Antibody variants against a self-protective colicin-like immunity protein

The target was a self-protective colicin-like immunity protein from Actinomycetes, possibly one domain of it: MVKLEPFLVLASAVAEGRISAAEFSVVCLPLYKNYPGPFPSHEQYEVATELFYVANDHYAGASDAPAGTLSDEQVRAAAAEIAERMRSLLQ

The starting antibody Fv, with each chain numbered sequentially, was: VH: QVQLVQSGAEVKKPGASVKVSCKASGYTLISYEINWVRQAPGQGLEWIGWIDINNGRTKYNEKFKGRVTMTRDTSISTAYMELSRLRSDDTAVYYCATFDRLYPLTFGYWGQGTLVTVSS VL: DIQMTQSPSSLSASVGDRVTITCKASQNIEFLVAWFQQKPGKAPKALIYSADNLISGVPSRFSGSGSGTDFTLTISSLQPEDFATYYCQQGLGRLFTFGQGTKLEIK

Co-folded model of the target and the binder:
């Protein structure tokens, strides 16, 4: 039914510090991968994909973070901005 | 539909620099990254880096860091890749590519390629 | 940083054959693999995204599978237009790496 809500819940949780950036990234990647069917609009696709990119940019795997990896603070800030845009689209 | 049109072929001497342009049409650059990929004659594909049009962030393949600079001009929907201190093994076709609007992390649109020849 | 080792480097096959091309990542890259086809003198064309999702307009004889480090592109019944070079590509952290390519030739 409402396709953005799971992403909005996840973005809000990390933005508000209820989950860590690492927890956010580990959950967001498979959530995005297993999203059933097409998004209802291009705008919803774009905002969900931006959240996925934030998760991917933090999820480096292995040991030391490579150049360009988002810090926890950068993830939180990006997720907050994206959550606001998601709320606007759902109104 | 998205089209990427690149600048024409270049012939350069070792030690020089080259700047290749990539003009996008059919979408705004605000939402898309432009990636640069090269292919030496008879060789495979090699990713050089990307520029995020929205925030100006870049990521470069470490092999090219220090020699590559990517810039953009959103007023004319154009991305640029400049490679300095050219060597003969930089001879390649240089492509720009962007993600499809429907398929994340997938280079769905490619420019026609720009042959850069570096010869002494 | 992340290496993509593609096998085989070249392959001869006949029309109608089932063809399998593999890529092995030097570390866990989840599902972050795309597959490309390239014909001589042309830019690459995307076939598969996110390891196993077929791009619209690509024939259903193409399929992808795998996760983690081992990934496979399969052509179930080879057609004359499928003779080309194939590349895998990883995108973890939006730092992209291509495999070295697999040249698929007619036998």
């Amino acid at each position: 039914m409402v396709k953005l809500e799971p992403f909005l819940v996840l973005a809000s949780a990390v933005a508000e510090g209820r989950i860590s950036a690492a927890e956010f990234s580990v959950v967001c990647l498979p959530l995005y991968k297993n999203y059933p069917g097409p998004f209802p609009s291009h705008e919803q696709y774009e905002v969900a994909t931006e959240l996925f990119y934030v998760a991917n940019d933090h999820y480096a795997g292995a040991s030391d973070a490579p150049a360009g990896t988002l810090s926890d603070e950068q993830v939180r800030a990006a997720a907050a901005e994206i959550a606001e845009r998601m709320r606007s689209l759902l109104q | 539909q998205v089209q990427l049109v690149q600048s024409g072929a270049e012939v350069k001497k070792p030690g020089a620099s080259v700047k290749v342009s990539c003009k996008a049409s059919g979408y705004t650059l605000i939402s898309y990254e432009i990636n640069w990929v090269r292919q030496a004659p008879g060789q495979g594909l090699e990713w050089i880096g990307w520029i995020d049009i929205n925030n100006g962030r870049t990521k470069y393949n470490e092999k090219f860091k220090g020699r590559v600079t990517m810039t953009r001009d959103t007023s004319i929907s154009t991305a640029y890749m400049e490679l300095s201190r050219l060597r003969s093994d930089d001879t390649a076709v240089y492509y720009c590519a962007t993600f499809d609007r429907l398929y994340p992390l997938t280079f769905g649109y490619w420019g026609q390629g720009t042959l850069v020849t570096v010869s002494s | 940083d992340i290496q993509m080792t593609q096998s085989p480097s070249s392959l001869s096959a006949s029309v109608g054959d089932r063809v399998t091309i593999t890529c092995k990542a030097s570390q866990n890259i989840e599902f972050l693999v795309a597959w490309f086809q390239q014909k001589p003198g042309k830019a690459p064309k995307a076939l598969i995204y996110s390891a196993d999702n077929l791009i619209s307009g690509v024939p259903s004889r193409f399929s992808g599978s795998g996760s983690g480090t081992d990934f496979t592109l399969t052509i179930s019944s080879l057609q004359p237009e499928d003779f080309a070079t194939y590349y895998c590509q990883q995108g973890l952290g939006r730092l992209f790496t291509f495999g070295q390519g697999t040249k698929l030739e007619i036998k």

All structures and effects on binding here came from prediction, so they are informed guesses rather than measurements.

Mutant 1. Heavy-chain Arg101Lys + Pro104Ala + light-chain Phe31Ser was predicted to bind far worse than the starting design. Arg101 had touched target His42, Tyr45 and Glu46, Pro104 had rested on target Tyr32, Phe52 and Tyr53, and Phe31 had covered target Leu29, Lys33 and Phe52. No reliable binding arrangement emerged. Shrinking side chains probably removed nonpolar contact, though no one swap could be blamed.

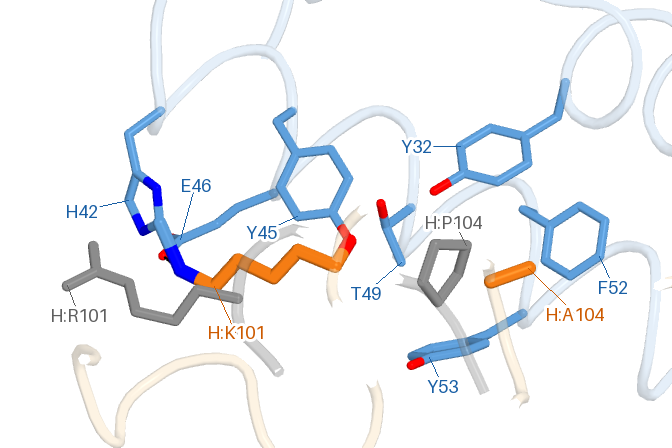
Heavy-chain Arg101Lys and Pro104Ala are shown near target Tyr32, Tyr45, Glu46, Phe52 and Tyr53, with old side chains gray, new ones orange and target residues blue. Dashes in these pictures mark polar contacts in a single prediction; the description keeps to bonds found in a majority of the models.

Mutant 2. Heavy-chain Phe99Glu was predicted to boost binding. In CDR-H3, phenylalanine had simply leaned against target Tyr53, whereas glutamate hydrogen-bonded to it. Giving the tyrosine hydroxyl a partner apparently outweighed heavy-chain Arg101 losing touch with target His42. This became the current lead.

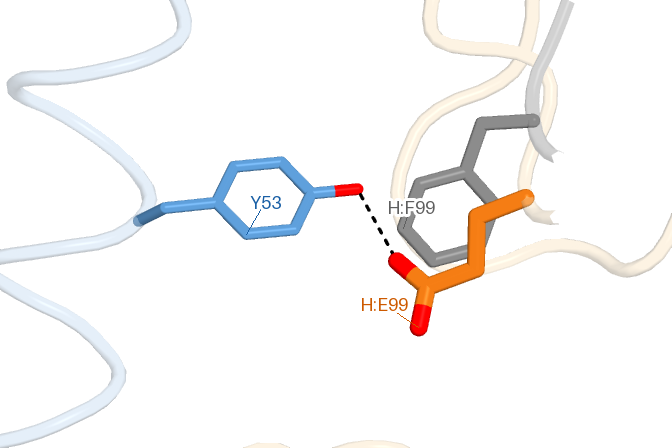
Heavy-chain Phe99Glu is shown beside target Tyr53.

Mutant 3. Heavy-chain Leu102Glu + light-chain Gly91Ala + Leu92Gln was predicted to leave binding about unchanged. Position 102 lost its backbone hydrogen bond to target Tyr45, position 91 kept its own to target Asn56, and position 92 left target Tyr59 to graze Asn56. Added heavy-chain packing on target Thr49 and Tyr53 may have offset losses at target Asp57 and Pro66. The current lead stayed.

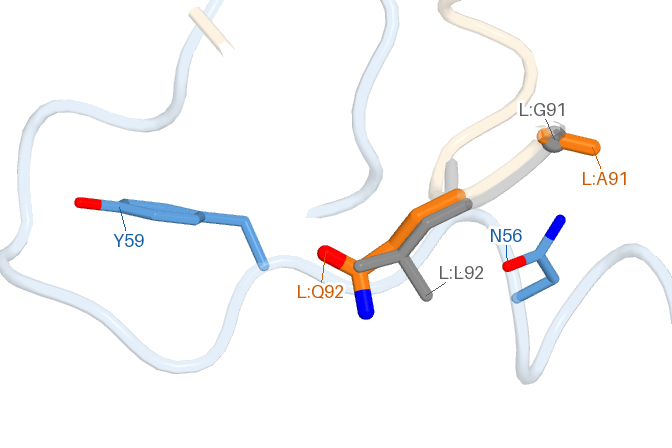
Light-chain Leu92Gln and Gly91Ala are shown with target Asn56 and Tyr59.

Mutant 4. Heavy-chain Leu102Glu + Pro104Ile + light-chain Gly93Arg was computed to be favorable. Glu102 again only brushed target Tyr45. In the current lead, Pro104 had packed only on target Tyr32, but isoleucine also reached Phe52 and Tyr53. In CDR-L3, Arg93 retained a backbone hydrogen bond to target Asn56, bonded to the backbone of target His58 and lay against Tyr59 and Thr69, while light-chain Leu92 left Tyr59. Fuller coverage of both the aromatic cluster and the loop plausibly helped, although neither swap was isolated. All three were carried forward in the new current lead.

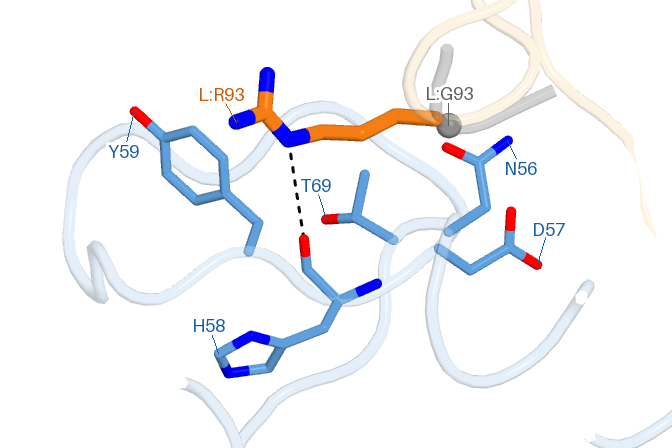
Light-chain Gly93Arg is shown with target Asn56, His58, Tyr59 and Thr69.

Mutant 5. Heavy-chain Tyr32Pro was predicted to be harmless. Neither residue at this CDR-H1 position made lasting contact with the target, which probably explained why even proline was tolerated. The swap was not kept.

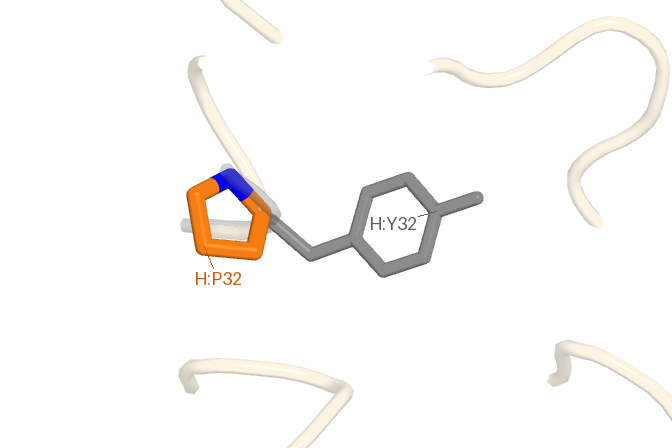
Heavy-chain Tyr32Pro is shown, with no target residue near enough to draw.

Mutant 6. Light-chain Leu32Glu was predicted to diminish binding sharply. Glutamate still touched target Phe52, as leucine had, but the antibody sat differently on the target. A carboxylate is costly to strip of water, and a phenyl ring offers it no conventional hydrogen bond in return, which likely made this CDR-L1 site a poor home for it.

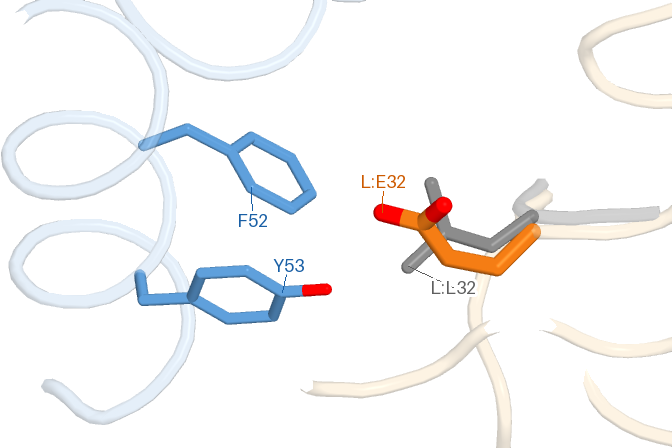
Light-chain Leu32Glu is shown near target Phe52 and Tyr53, with the old binder overlaid on the new pose.

Mutant 7. Heavy-chain Arg57Leu + Glu99Ile + light-chain Gly91His was computed to be unfavorable. Leu57 gave up arginine's salt bridge to target Asp57 and hydrogen bond to the target Gly68 backbone. Ile99 could not hydrogen-bond to target Tyr53 and scarcely reached it, while His91 preserved the backbone bond to target Asn56. The antibody shifted, and heavy-chain Arg101 and Ile104 also came off Tyr53. Loosening around that tyrosine was a plausible cause.

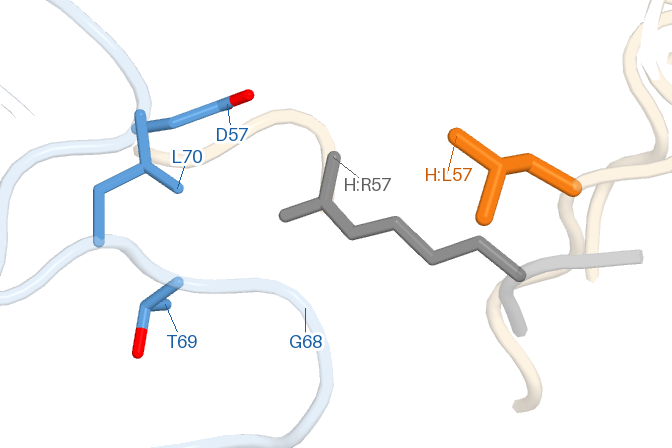
Heavy-chain Arg57Leu is shown with target Asp57, Gly68, Thr69 and Leu70.

Mutant 8. Heavy-chain Glu99Met + Ile104Ser + light-chain Leu95Ala was predicted to bind much worse. Methionine touched target Tyr53 without glutamate's hydrogen bond, serine kept target Tyr32 and Phe52 but fell short of Tyr53, and alanine lost target Pro66. The salt bridge from heavy-chain Lys59 to target Asp57 also disappeared, along with further packing on Phe52 and Tyr53. The damage seemed to be spread across the interface.

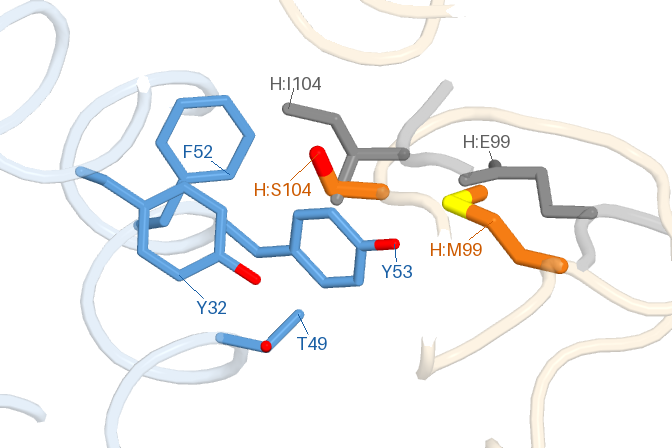
Heavy-chain Ile104Ser and Glu99Met are shown with target Tyr32, Thr49, Phe52 and Tyr53.

Mutant 9. Heavy-chain Arg57Ala was computed to be roughly neutral, and the current lead stayed. Alanine abandoned the CDR-H2 arginine's bonds to target Asp57 and Gly68. Heavy-chain Lys59 and light-chain Arg94 also paired with Asp57, so this arginine may have been redundant. Its loss alone was therefore unlikely to explain mutant 7.

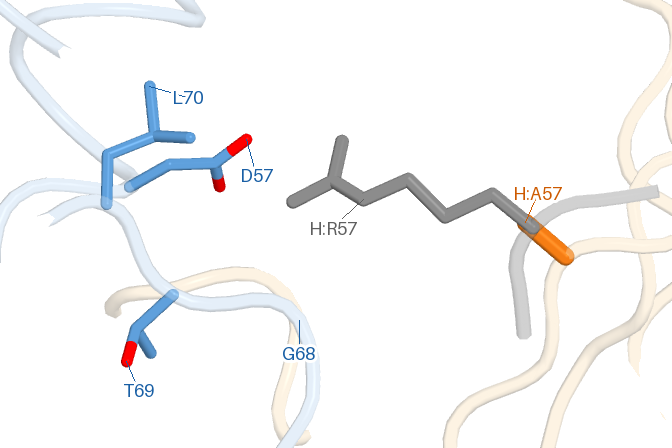
Heavy-chain Arg57Ala is shown with target Asp57, Gly68, Thr69 and Leu70.

Mutant 10. Heavy-chain Arg101Trp was predicted to be harmful. Tryptophan retained the backbone hydrogen bond to target Tyr45 and added packing on target His42 and Tyr45. However, it gave up arginine's contact with target Tyr53, and heavy-chain Ile104 lost that tyrosine too. Extra contact toward His42 apparently could not replace contact with Tyr53.

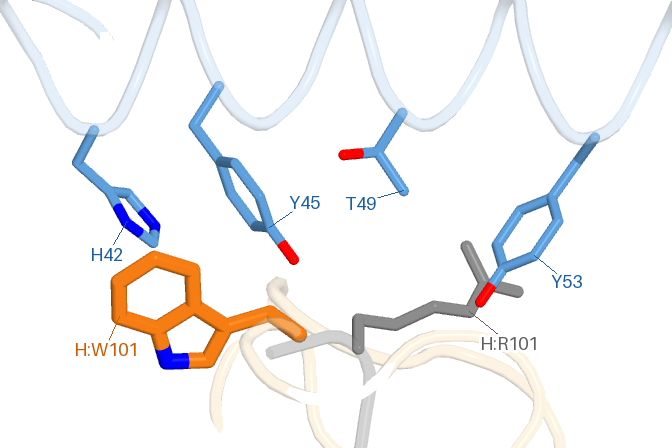
Heavy-chain Arg101Trp is shown with target His42, Tyr45, Thr49 and Tyr53.

Mutant 11. For heavy-chain Tyr27Ile, predicted binding was essentially the same. This CDR-H1 position had no persistent target contact before or after, so there was presumably little to gain or lose. The swap was not adopted.

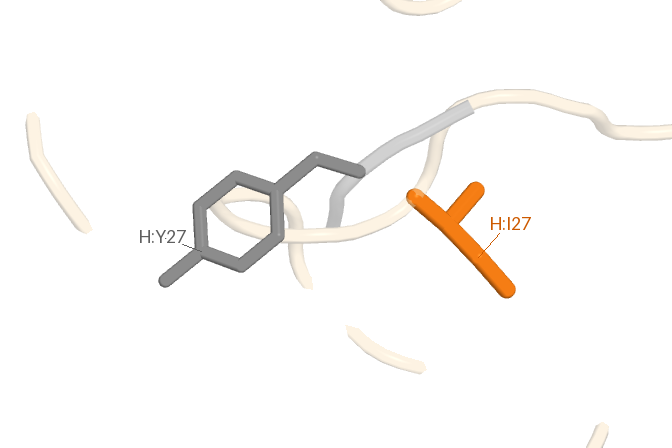
Heavy-chain Tyr27Ile is shown with the old binder overlaid on the new pose and no target residue close enough to draw.

Mutant 12. Heavy-chain Leu105Asp was computed to be strongly unfavorable. Leucine had nestled against target Phe52 and Tyr53, its backbone hydrogen-bonding to the latter. Aspartate only skimmed these rings and target Asn56, and the hydrogen bond from light-chain Asn53 to target Lys33 vanished as well. As in mutant 6, an acid seemed a poor substitute for leucine against Phe52.

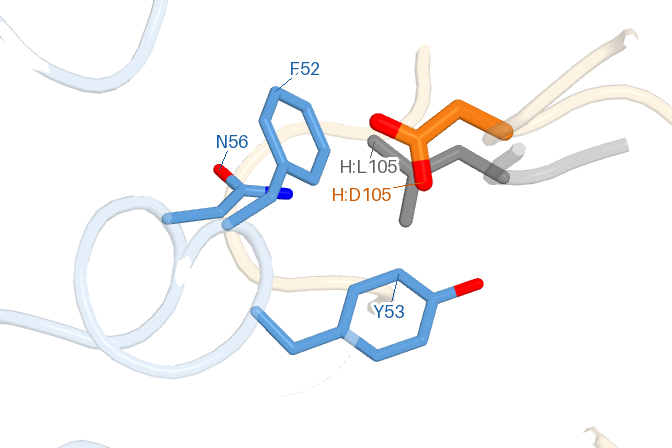
Heavy-chain Leu105Asp is shown with target Phe52, Tyr53 and Asn56.

Mutant 13. Heavy-chain Tyr27Met + Arg101Leu + light-chain Phe31Asp was predicted to diminish binding greatly. Tyr27 had made no steady contact, but Arg101 had engaged target Tyr45 and Tyr53, and Phe31 had spanned target Leu29, Lys33 and Phe52. The complex could not be modelled with confidence. Replacing that ring with a small charged group was a likely contributor, though the swap at 101 could also have mattered.

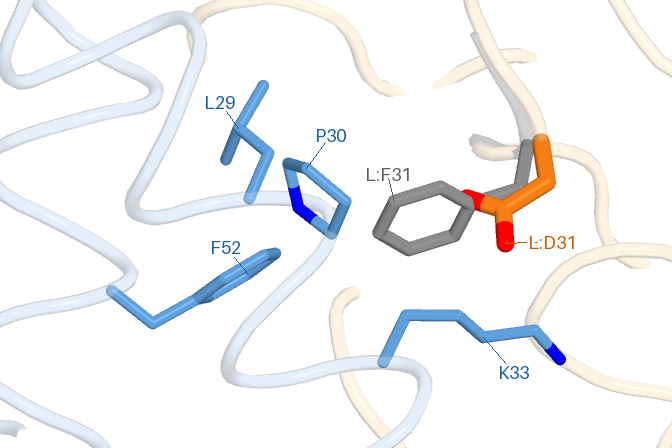
Light-chain Phe31Asp is shown near target Leu29, Pro30, Lys33 and Phe52, with the variant overlaid on the earlier design's pose.

Mutant 14. Light-chain Leu92Phe + Arg93Leu + Arg94Lys was predicted to be very harmful. Leu92 had only grazed target Asn56, whereas Arg93 had engaged Asn56 and the target loop at His58, Tyr59 and Thr69. Arg94 had lain on target Tyr53 and formed a salt bridge with target Asp57. No dependable placement was found. Leucine lacks arginine's side-chain hydrogen bonding, and lysine keeps the charge without the flat guanidinium group, so either loss may have counted.

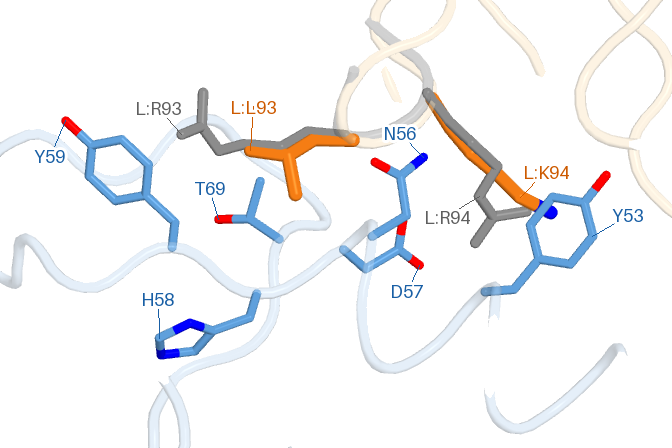
Light-chain Arg93Leu and Arg94Lys are shown near target Tyr53, Asn56, Asp57, His58, Tyr59 and Thr69, with the variant overlaid on the earlier design's pose.

Mutant 15. Heavy-chain Ile30Leu + light-chain Leu32Tyr + Asp52Ser was predicted to bind far worse. Ile30 had no stable target contact, Leu32 had rested on target Phe52, and Asp52 in CDR-L2 had formed a salt bridge with target Lys33. The mutant's position on the target was uncertain. Crowding by tyrosine and loss of the charge pair were both possible reasons.

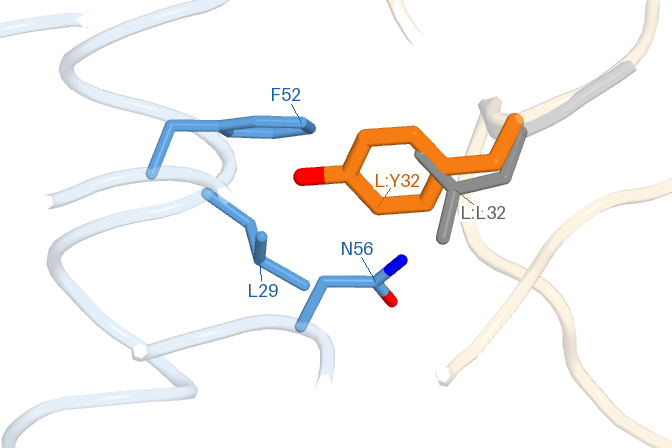
Light-chain Leu32Tyr is shown near target Leu29, Phe52 and Asn56, with the variant overlaid on the earlier design's pose.

Mutant 16. Light-chain Phe31Leu was computed to be highly unfavorable. Phenylalanine had bridged target Leu29, Lys33 and Phe52, and with leucine no convincing complex formed. Since this lone swap preserved nonpolar character, the site seemed to need the ring's size or flat shape as well. That also fitted mutants 1 and 13, which had removed the same ring.

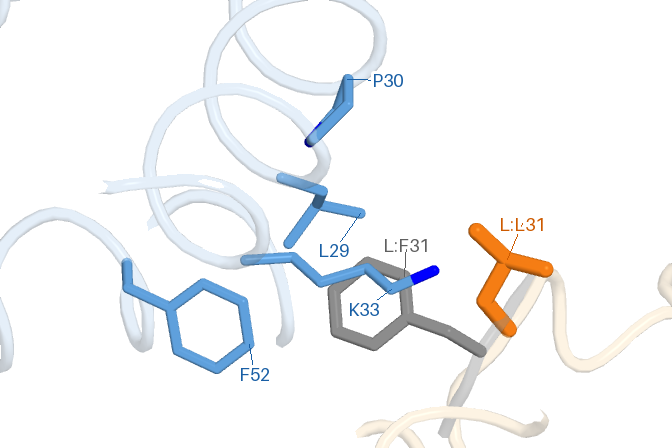
Light-chain Phe31Leu is shown with target Leu29, Pro30, Lys33 and Phe52.

Mutant 17. Light-chain Ser50Asp was predicted to diminish binding. Aspartate kept serine's backbone hydrogen bond to target Lys33, but lost the packing and formed no salt bridge with it. Although heavy-chain Arg101 gained a salt bridge to target Glu46, light-chain Leu32 left target Phe52 and heavy-chain Leu105 lost its bond to target Tyr53. With light-chain Asp52 already serving the lysine, another acid may merely have disturbed the fit.

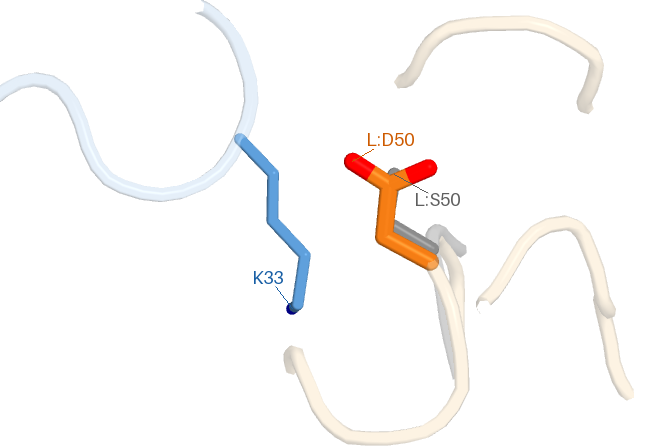
Light-chain Ser50Asp is shown beside target Lys33.

Mutant 18. Heavy-chain Leu105Thr + light-chain Phe31Met + Leu92Lys was predicted to bind much worse. Threonine kept target Phe52 but lost both packing and hydrogen bonding with target Tyr53. Methionine held target Leu29 and Lys33 but missed Phe52, which light-chain Leu32 also left. Lysine, like leucine before it, hardly met target Asn56. Thinner coverage of the aromatic pair was again the likely explanation.

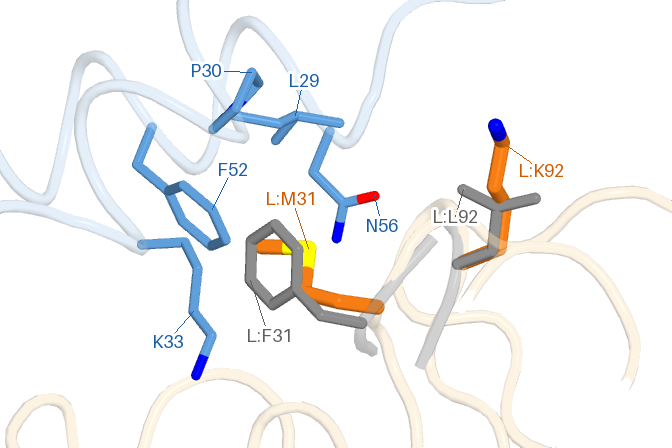
Light-chain Phe31Met and Leu92Lys are shown with target Leu29, Pro30, Lys33, Phe52 and Asn56.

The best design overall was mutant 4, carrying heavy-chain Phe99Glu + Leu102Glu + Pro104Ile + light-chain Gly93Arg. It was predicted to bind far better than the start, with moderate confidence in the modelled interface.

Its sequence was: VH: QVQLVQSGAEVKKPGASVKVSCKASGYTLISYEINWVRQAPGQGLEWIGWIDINNGRTKYNEKFKGRVTMTRDTSISTAYMELSRLRSDDTAVYYCATEDREYILTFGYWGQGTLVTVSS VL: DIQMTQSPSSLSASVGDRVTITCKASQNIEFLVAWFQQKPGKAPKALIYSADNLISGVPSRFSGSGSGTDFTLTISSLQPEDFATYYCQQGLRRLFTFGQGTKLEIK

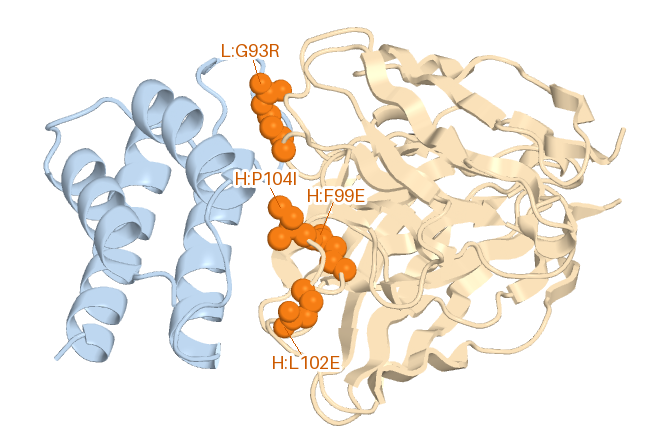
The whole final complex is shown with the target pale blue, the binder pale orange and side chains that differ from the start as orange spheres.

The predictions favored, above all, close coverage of target Phe52 and Tyr53. That meant phenylalanine at light-chain 31, leucine at light-chain 32 and heavy-chain 105, and probably isoleucine at heavy-chain 104. Target Tyr53 also favored a hydrogen-bonding glutamate at heavy-chain 99, and arginine over tryptophan at heavy-chain 101.

Around that core, the favored design met target Lys33 with light-chain Ser50, Asp52 and Asn53, and target Asn56 with the CDR-L3 backbone. Positively charged heavy-chain Lys59 and light-chain Arg94 paired with target Asp57, while the long light-chain Arg93 reached the adjoining loop, though none of these three was tested alone. Heavy-chain 27, 32 and 57 tolerated single swaps without predicted gain. The predictions argued against acids facing target Phe52, a further acid at light-chain 50, removing the ring at light-chain 31, and trading contact with target Tyr53 for contact elsewhere.